User: The target is the transferase hexapeptide (six repeat-containing protein) from Flavobacterium urumqiense.
Target sequence: MVLDRLLFIIYGVELMSFSVNVKHLSMTHPGGVLLGGNGIYSEGRVVIMSGVKFGGKSPSDPLYKEKHQIQRVFELGDNVVIGTSSVVLGPITICDNVTIAAMSLVNKSITEPGIYAGIPAKKLSDKITYEWL
Starting antibody Fv, numbered sequentially along each chain: VH: EVQLQQSGADLVKPGASVKLSCTASGFEYDEYFMHWVKQRPEQGLEWIGRIDMEEGNTKYDPKFQGKATITTDTSSNTAYLQLSSLTSEDTAVYYCASALVPLLGSMRYWGQGTSVTVSS VL: DIQMTQSPASLSASVGETVTITCRASGNIYNYLAWYQQKQGKSPQLLVYSGSILADGVPSRFSGSGSGTQYSLKINSLQPEDFGSYYCQHGRLNSTTFGGGTKLEIK

In silico complex, binder last:
Amino acid sequence: MVLDRLLFIIYGVELMSFSVNVKHLSMTHPGGVLLGGNGIYSEGRVVIMSGVKFGGKSPSDPLYKEKHQIQRVFELGDNVVIGTSSVVLGPITICDNVTIAAMSLVNKSITEPGIYAGIPAKKLSDKITYEWL
Amino acid sequence: EVQLQQSGADLVKPGASVKLSCTASGFEYDEYFMHWVKQRPEQGLEWIGRIDMEEGNTKYDPKFQGKATITTDTSSNTAYLQLSSLTSEDTAVYYCASALVPLLGSMRYWGQGTSVTVSS
Amino acid sequence: DIQMTQSPASLSASVGETVTITCRASGNIYNYLAWYQQKQGKSPQLLVYSGSILADGVPSRFSGSGSGTQYSLKINSLQPEDFGSYYCQHGRLNSTTFGGGTKLEIK
């Protein structure tokens, strides 16, 4: 559509056919955020910082196709913080009380609360923080 | 096609231990849990615990702490349930069920069940 | 920990009737709830996941609904093959809990 392409050129925002269904979403600085992979779902509180990119690992993966159809490629718990310039590759799920440090690659589901960082992201500590909410 | 094949029925004496197995086939994904579920005769389903088939991490219902031990052999896609210090309360059918981690806790595939009978 | 209270424990209904089975959670479970059917002598089978999404191959006469702490399974136009036991289940990644079950008898 022409309007969608003009918005992309003028504002640098990539508009996708994308569903964000997060009960409490905070995006203080949304610049550079890419909402790919079709569907971020959370019944809780999620903080997405600047430059965060959501995308798919493989479009031919049957699990990705299933999650894409129901717009839930990314299932996030309550109190999930995704730090600046991190990349999240789905389909994945992230449990409650997870903080992803800046510039991290999340390419596997996270089933234990704590602080994660790196490429690929690994658990750094069991600490649970609420400071970004 | 995903299939969960469980070990055969077992008749055991009180105080003994038993080790049940559940082998998964047809999975193309590394991120899945294997759950163990108990069902006593004419009673409901009780969750025992689960194991992450890739990482080996376990979680148990508190009721089964000390009774049940869940392990995995990652090379054969097999999960094991060991029950210790058996009593008549352990007479039940034991199911394994698998859940893909990105699909959360829904148990899409179930084994056929293994009957354990504890007789005095 | 979350406890699940399922009701009724048993239910009798005629073919063609509509029945509703309920589950109440002791705290908010955010639609992380599944429903299973178990026919006598068989393994449980998934009917509904995420509160309301039908599993593949499940007839459309089954429907799940609810939010927060209260969830329901509705069976429209009951068929002879629908008799058996029904269980709700709450769980995410690290714990899971089944409801007590409902035995559905068709008369």

Reply: All structures and binding effects here come from computation, not measurement.

User: VH F33 packs against target T111. I'm worried F33I might wreck binding. Should I be?

Reply: Yes, binding is predicted to worsen. I33 makes no steady contact, perhaps because it lacks the ring's reach.

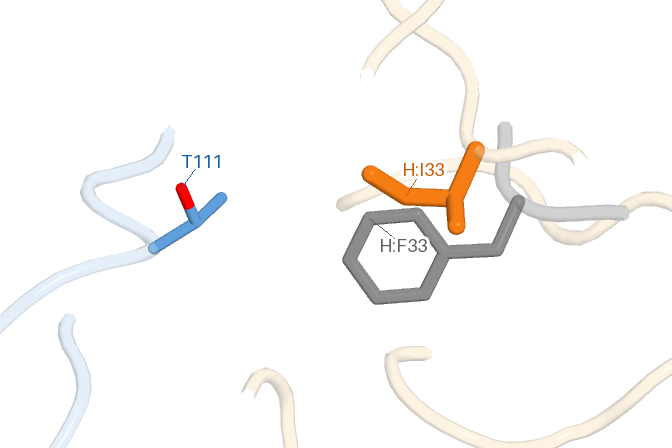
VH F33I near target T111, with the old side chain gray, the new one orange and target residues blue. Throughout, dashed lines are the polar contacts of just the one model drawn; the text goes by what most predictions agree on, which may be fewer bonds.

User: VH K59 salt-bridges target E112, VH V101 grazes target T93, S109 and T111, VH L103 packs on target L63 and K67, and VH L104 on target T93. Do K59N, V101T, L103H and L104H together leave binding better or worse?

Reply: Far worse, by prediction, with no reliable pose. Losing a charge while making CDR-H3 more polar may be too much, but no single mutation can be blamed.

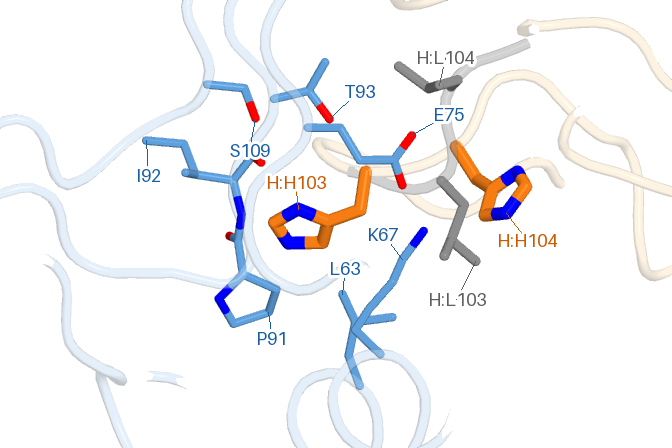
VH L103H and L104H near target L63, K67 and T93.

User: VH P102 packs on target L63, P91 and I92, and its backbone hydrogen-bonds to target K67. VL Y30 rests against target E43, which VL N31 brushes. Is binding impaired by VH P102V with VL Y30H and N31D?

Reply: Not at all; predicted binding is enhanced, making this the current lead. VH V102 keeps proline's contacts, plausibly suiting that hydrophobic patch. VL H30 stays on target E43 and adds a backbone hydrogen bond to target R72, which VL D31 grazes. The credit can't be divided.

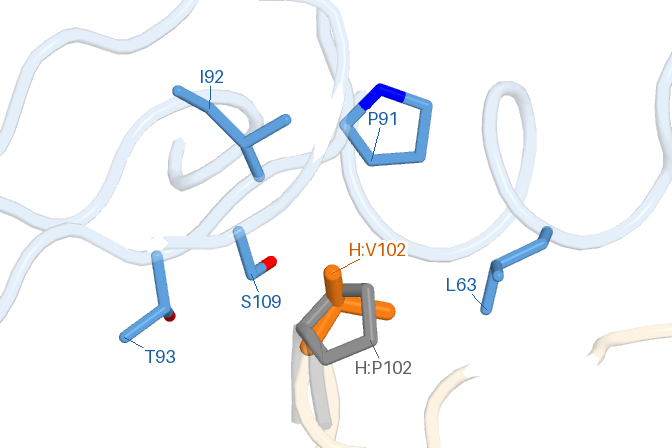
VH P102V near target L63, P91 and I92.

User: VH Y29 contacts target D61 and L63. VH N57 and VL Y32 hydrogen-bond to target E112 and E75 respectively, and VL R92 skims target L76 and G77. What do VH Y29W and N57H with VL Y32E and R92I do to affinity?

Reply: They lower predicted affinity sharply, leaving no credible pose. One suspect is repulsion between VL E32 and target E75.

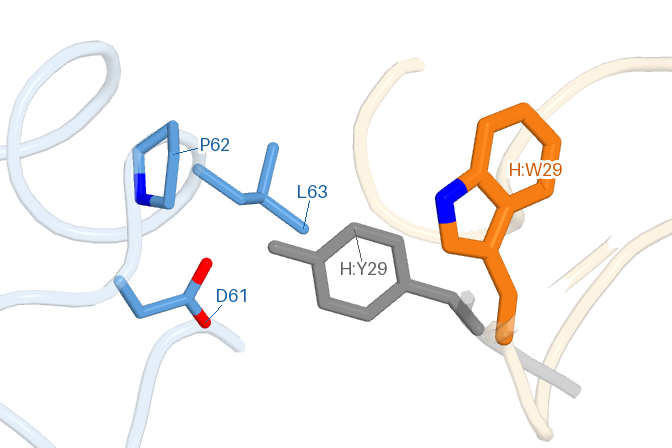
VH Y29W near target D61, P62 and L63.

User: VH V101 packs on target S109, VH V102 sits on the hydrophobic patch, and VL R92 still skims target L76 and G77. How would VH V101G and V102P with VL R92Y change the interaction?

Reply: They would greatly weaken it in the model, and no dependable pose emerges. The starting design accommodates VH P102, so the loop-loosening glycine or the tyrosine may matter more.

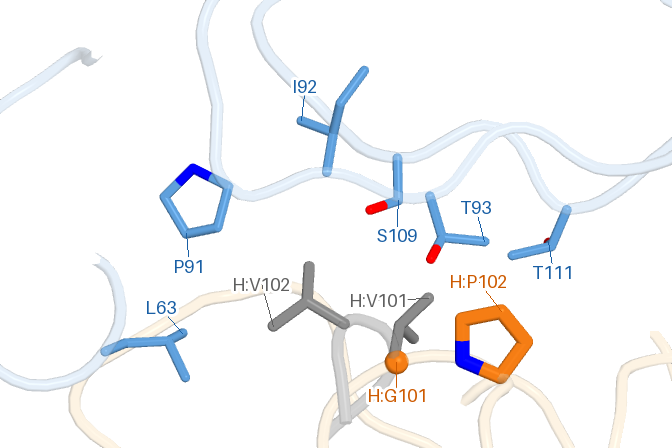
VH V101G and V102P, laid onto the earlier design's pose, near target L63, P91 and S109.

User: VH E28 has no steady contact, VH F33 packs on target T111, VH L100 on target L63, and VL I53 on target I70. Should I worry about VH E28D, F33L and L100P with VL I53V?

Reply: No, they should enhance binding, and this becomes the current lead. VH P100 holds target L63, and VH V101 gains a backbone hydrogen bond to target T93, so proline may favorably shape the loop. VH D28 and L33 make no steady contact, and VL V53 only grazes target Q69 and I70. Losing the VH F33 contact is apparently affordable in this combination.

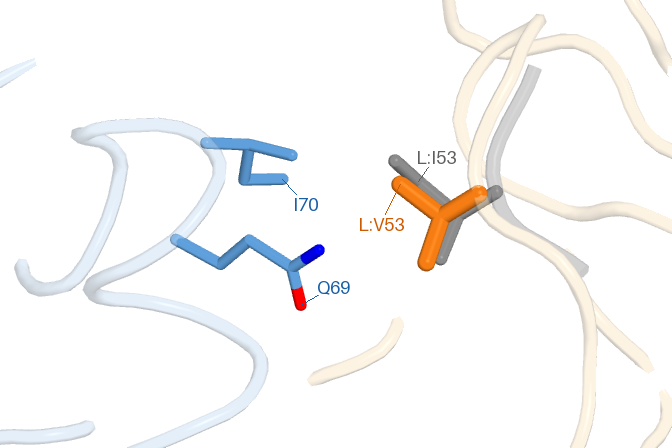
VL I53V near target Q69 and I70.

User: VH E31 packs on target K108 and hydrogen-bonds to target S109. VH P100, V101 and L104 touch target L63, S109 and T93 respectively. Tell me whether E31L, P100V, V101E and L104T leave binding better or worse than the current lead.

Reply: Much worse, as modelled, with no trustworthy pose. Leucine can't make side-chain hydrogen bonds, and glutamate may be costly to bury, though neither is tested alone.

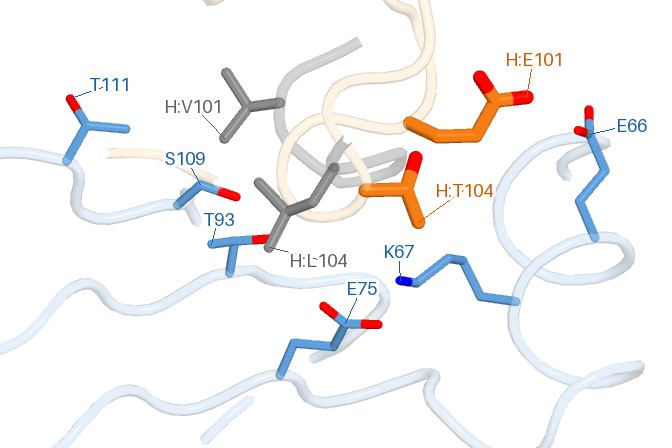
VH V101E and L104T, laid onto the earlier design's pose, near target T93, S109 and T111.

User: VH D52 hydrogen-bonds to target T111, VH V102 occupies the hydrophobic patch, and VH L104 packs on target T93. Is binding impaired by D52R, V102K and L104V?

Reply: No, predicted binding is preserved, and the current lead stays. VH R52 hydrogen-bonds to target S109 and T111, while VH V104 makes only glancing contact. VH K102 still packs on target L63 and P91 and salt-bridges target D61, but nears the positive target K57. VH E54 loses its salt bridge to target K108, so gains and losses may cancel.

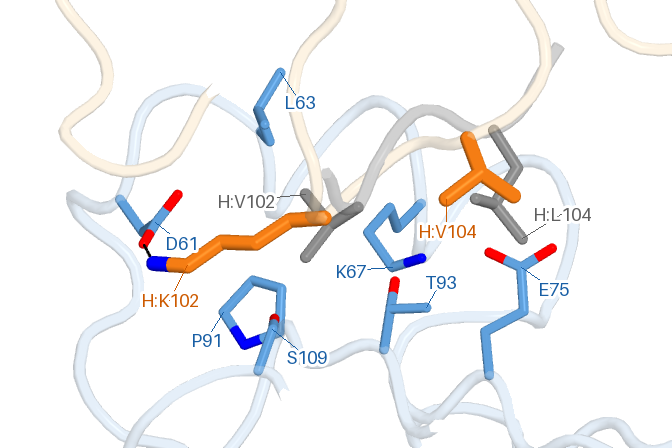
VH V102K and L104V near target D61, L63, P91 and T93.

User: VH E55 brushes target T111, VL Y49 hydrogen-bonds to target E66, and VL S50 packs on target I70. What do VH E55D with VL Y49R and S50K do to affinity?

Reply: Computed affinity falls steeply, with no convincing pose. Long, positive side chains may fit poorly near target K67, I70 and R72.

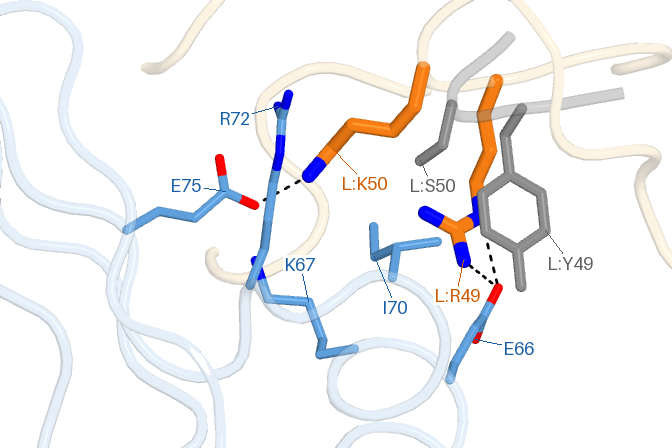
VL Y49R and S50K near target E66, K67, I70 and R72.

User: VH V101 packs on target S109, and its backbone hydrogen-bonds to target T93. How would V101I alone change the interaction?

Reply: It is predicted to weaken it. VH I101 packs on target S109 and T111, but the backbone bond disappears and VH L103 leaves target K67. The extra bulk probably displaces the loop.

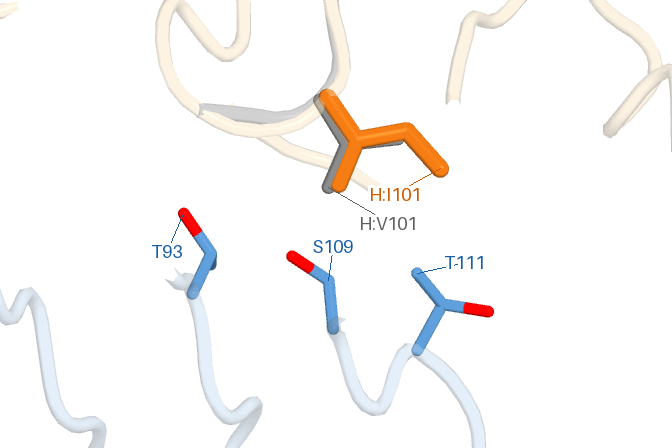
VH V101I near target T93, S109 and T111.

User: VL G91 has no steady target contact. Should I worry about G91P?

Reply: Yes, binding is expected to worsen. Proline makes no steady contact either, and despite some gains elsewhere, the VH V101 backbone bond to target T93 is lost. Constraining CDR-L3 may disturb neighboring CDR-H3.

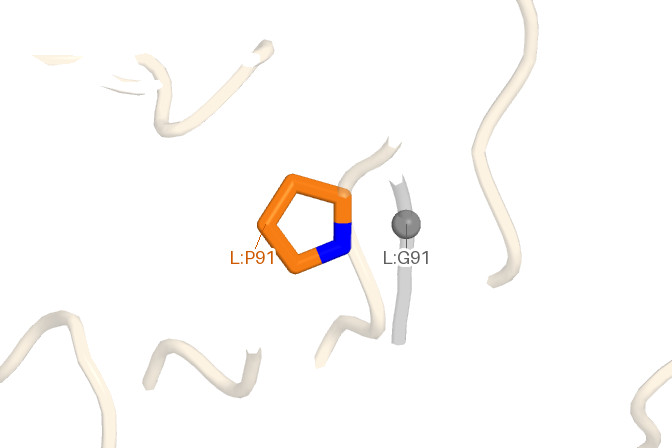
VL G91P, with no target residue close enough to draw.

User: VL L93 packs on target T93, C95 and T111. Does L93R leave binding better or worse?

Reply: Far worse, the prediction says. Arginine keeps target C95 and hydrogen-bonds to the backbone of target I94, but gives up the other packing. VH D52 and N57 also lose their hydrogen bonds to target T111. This spot seems to need a compact, nonpolar side chain.

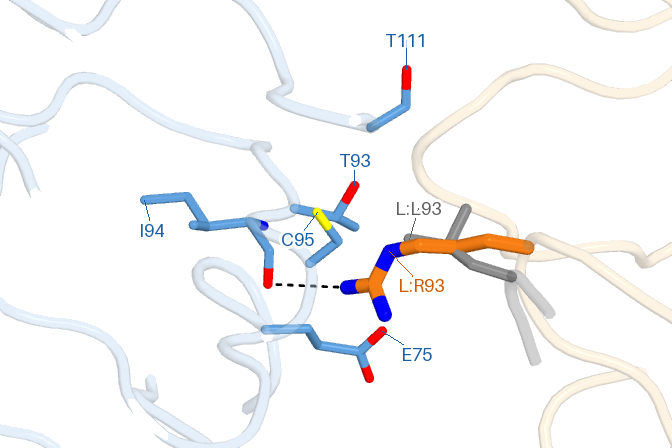
VL L93R near target T93, I94, C95 and T111.

User: VH P100 and V102 pack on target L63, VH L104 on target T93, and VL Y32 on target Y41 and E75. Is binding impaired by VH P100Q, V102P and L104E with VL Y32R?

Reply: Yes, impaired in the model. VH Q100 only grazes target L63, VH P102 loses target I92, and VH E104 approaches the like-charged target E75. VL R32 salt-bridges target E43 and E75 but nears target R72. Thinner packing and repulsion could both contribute.

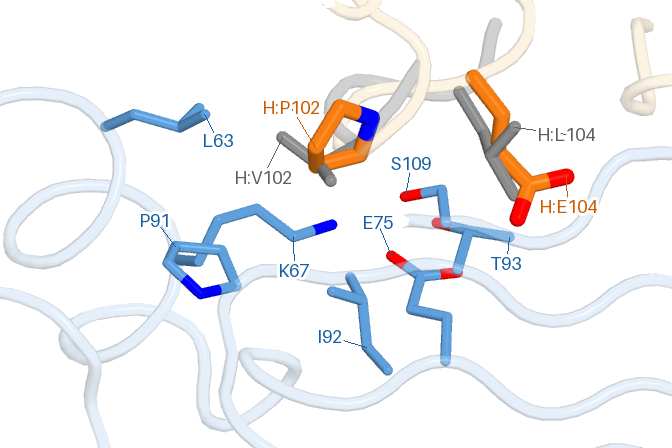
VH V102P and L104E near target L63, E75, P91 and I92.

User: VH R50 brushes target T111, VH L104 packs on target T93, and VL Y32 packs on target Y41 and hydrogen-bonds to target E75. What do VH R50I and L104P with VL Y32S do to affinity?

Reply: Nothing meaningful; predicted affinity holds steady, so the current lead stays. VH I50 and P104 make no steady contact, and VL S32 just grazes target R72. Either the lost contacts matter little or something offsets them.

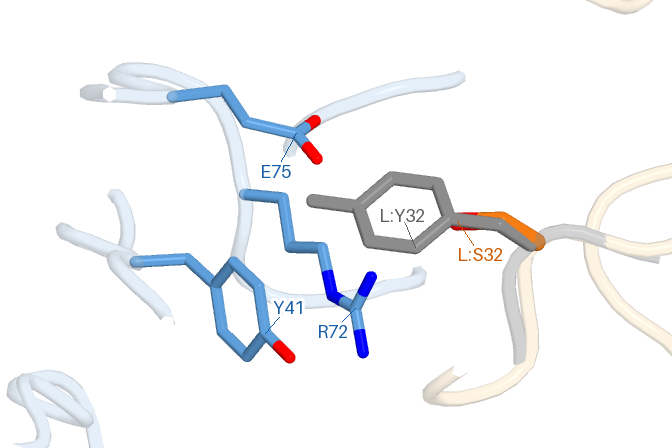
VL Y32S near target Y41, R72 and E75.

User: How would VH L104P alone change the interaction, given leucine's packing on target T93?

Reply: It is predicted to strengthen it, giving a new current lead. Proline has no steady contact, so contacts don't explain the gain. It may stiffen CDR-H3 in a useful shape, a benefit the previous round's other mutations perhaps masked.

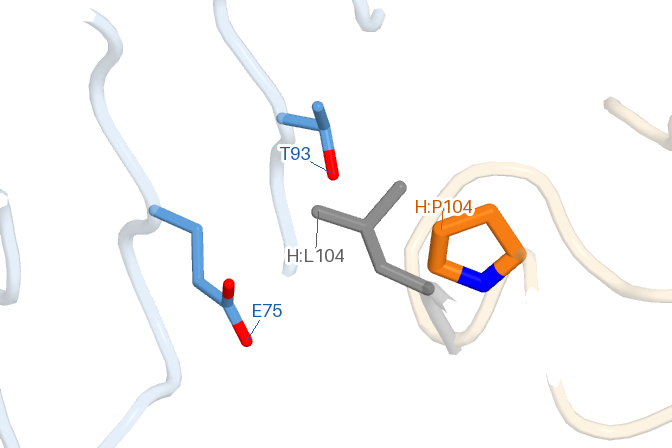
VH L104P near target E75 and T93.

User: VL Y32 still contacts target Y41 and E75. I'm worried Y32R might wreck binding. Should I be?

Reply: No, it seems to leave predicted binding alone, and the current lead stays. Salt bridges to target E43 and E75 may be offset by lost ring packing and repulsion from target R72.

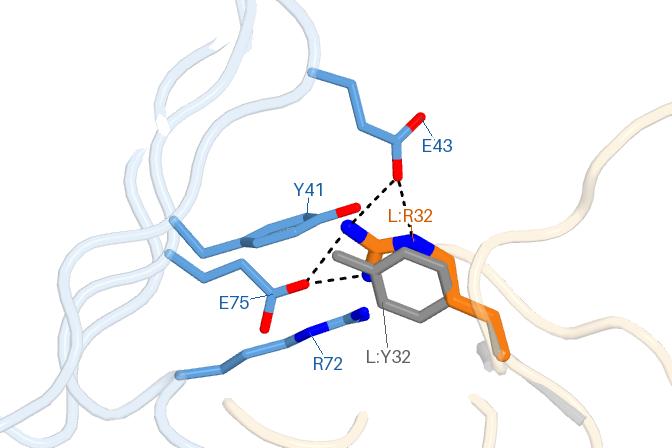
VL Y32R near target Y41, E43, R72 and E75.

User: Which design is best, and what does this target want?

Reply: The best carries VH E28D, F33L, L100P, P102V and L104P with VL Y30H, N31D and I53V, and is predicted to bind far better than the start.
Its sequence: VH: EVQLQQSGADLVKPGASVKLSCTASGFDYDEYLMHWVKQRPEQGLEWIGRIDMEEGNTKYDPKFQGKATITTDTSSNTAYLQLSSLTSEDTAVYYCASAPVVLPGSMRYWGQGTSVTVSS VL: DIQMTQSPASLSASVGETVTITCRASGNIHDYLAWYQQKQGKSPQLLVYSGSVLADGVPSRFSGSGSGTQYSLKINSLQPEDFGSYYCQHGRLNSTTFGGGTKLEIK

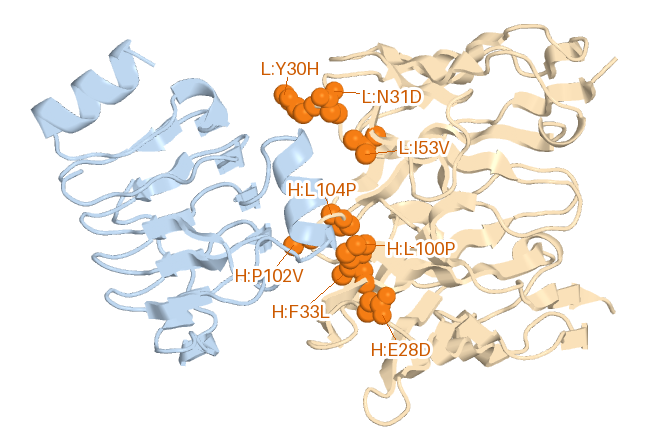
The final complex, with the target pale blue, the binder pale orange and side chains that differ from the start as orange spheres.

The predictions favor nonpolar packing from VH Y29, P100 and V102 around target L63, valine at VH 101 with its backbone bonded to target T93, and leucine at VL 93 against target C95 and T111. Proline at VH 104 helps, apparently through loop shape.

Polar partners complete the modelled interface: VH E31 and E54 at target S109 and K108, VH D52 and N57 at target T111, and VH R108 and VL Y49 at target E66. VL H30 and Y32 meet target Y41, though VL 32 also tolerates arginine.

The predictions argue against extra bulk at VH 101, proline at VL 91, arginine at VL 93 and, less certainly, acidic residues beside target E75. New salt bridges don't appear to pay when they cost existing packing.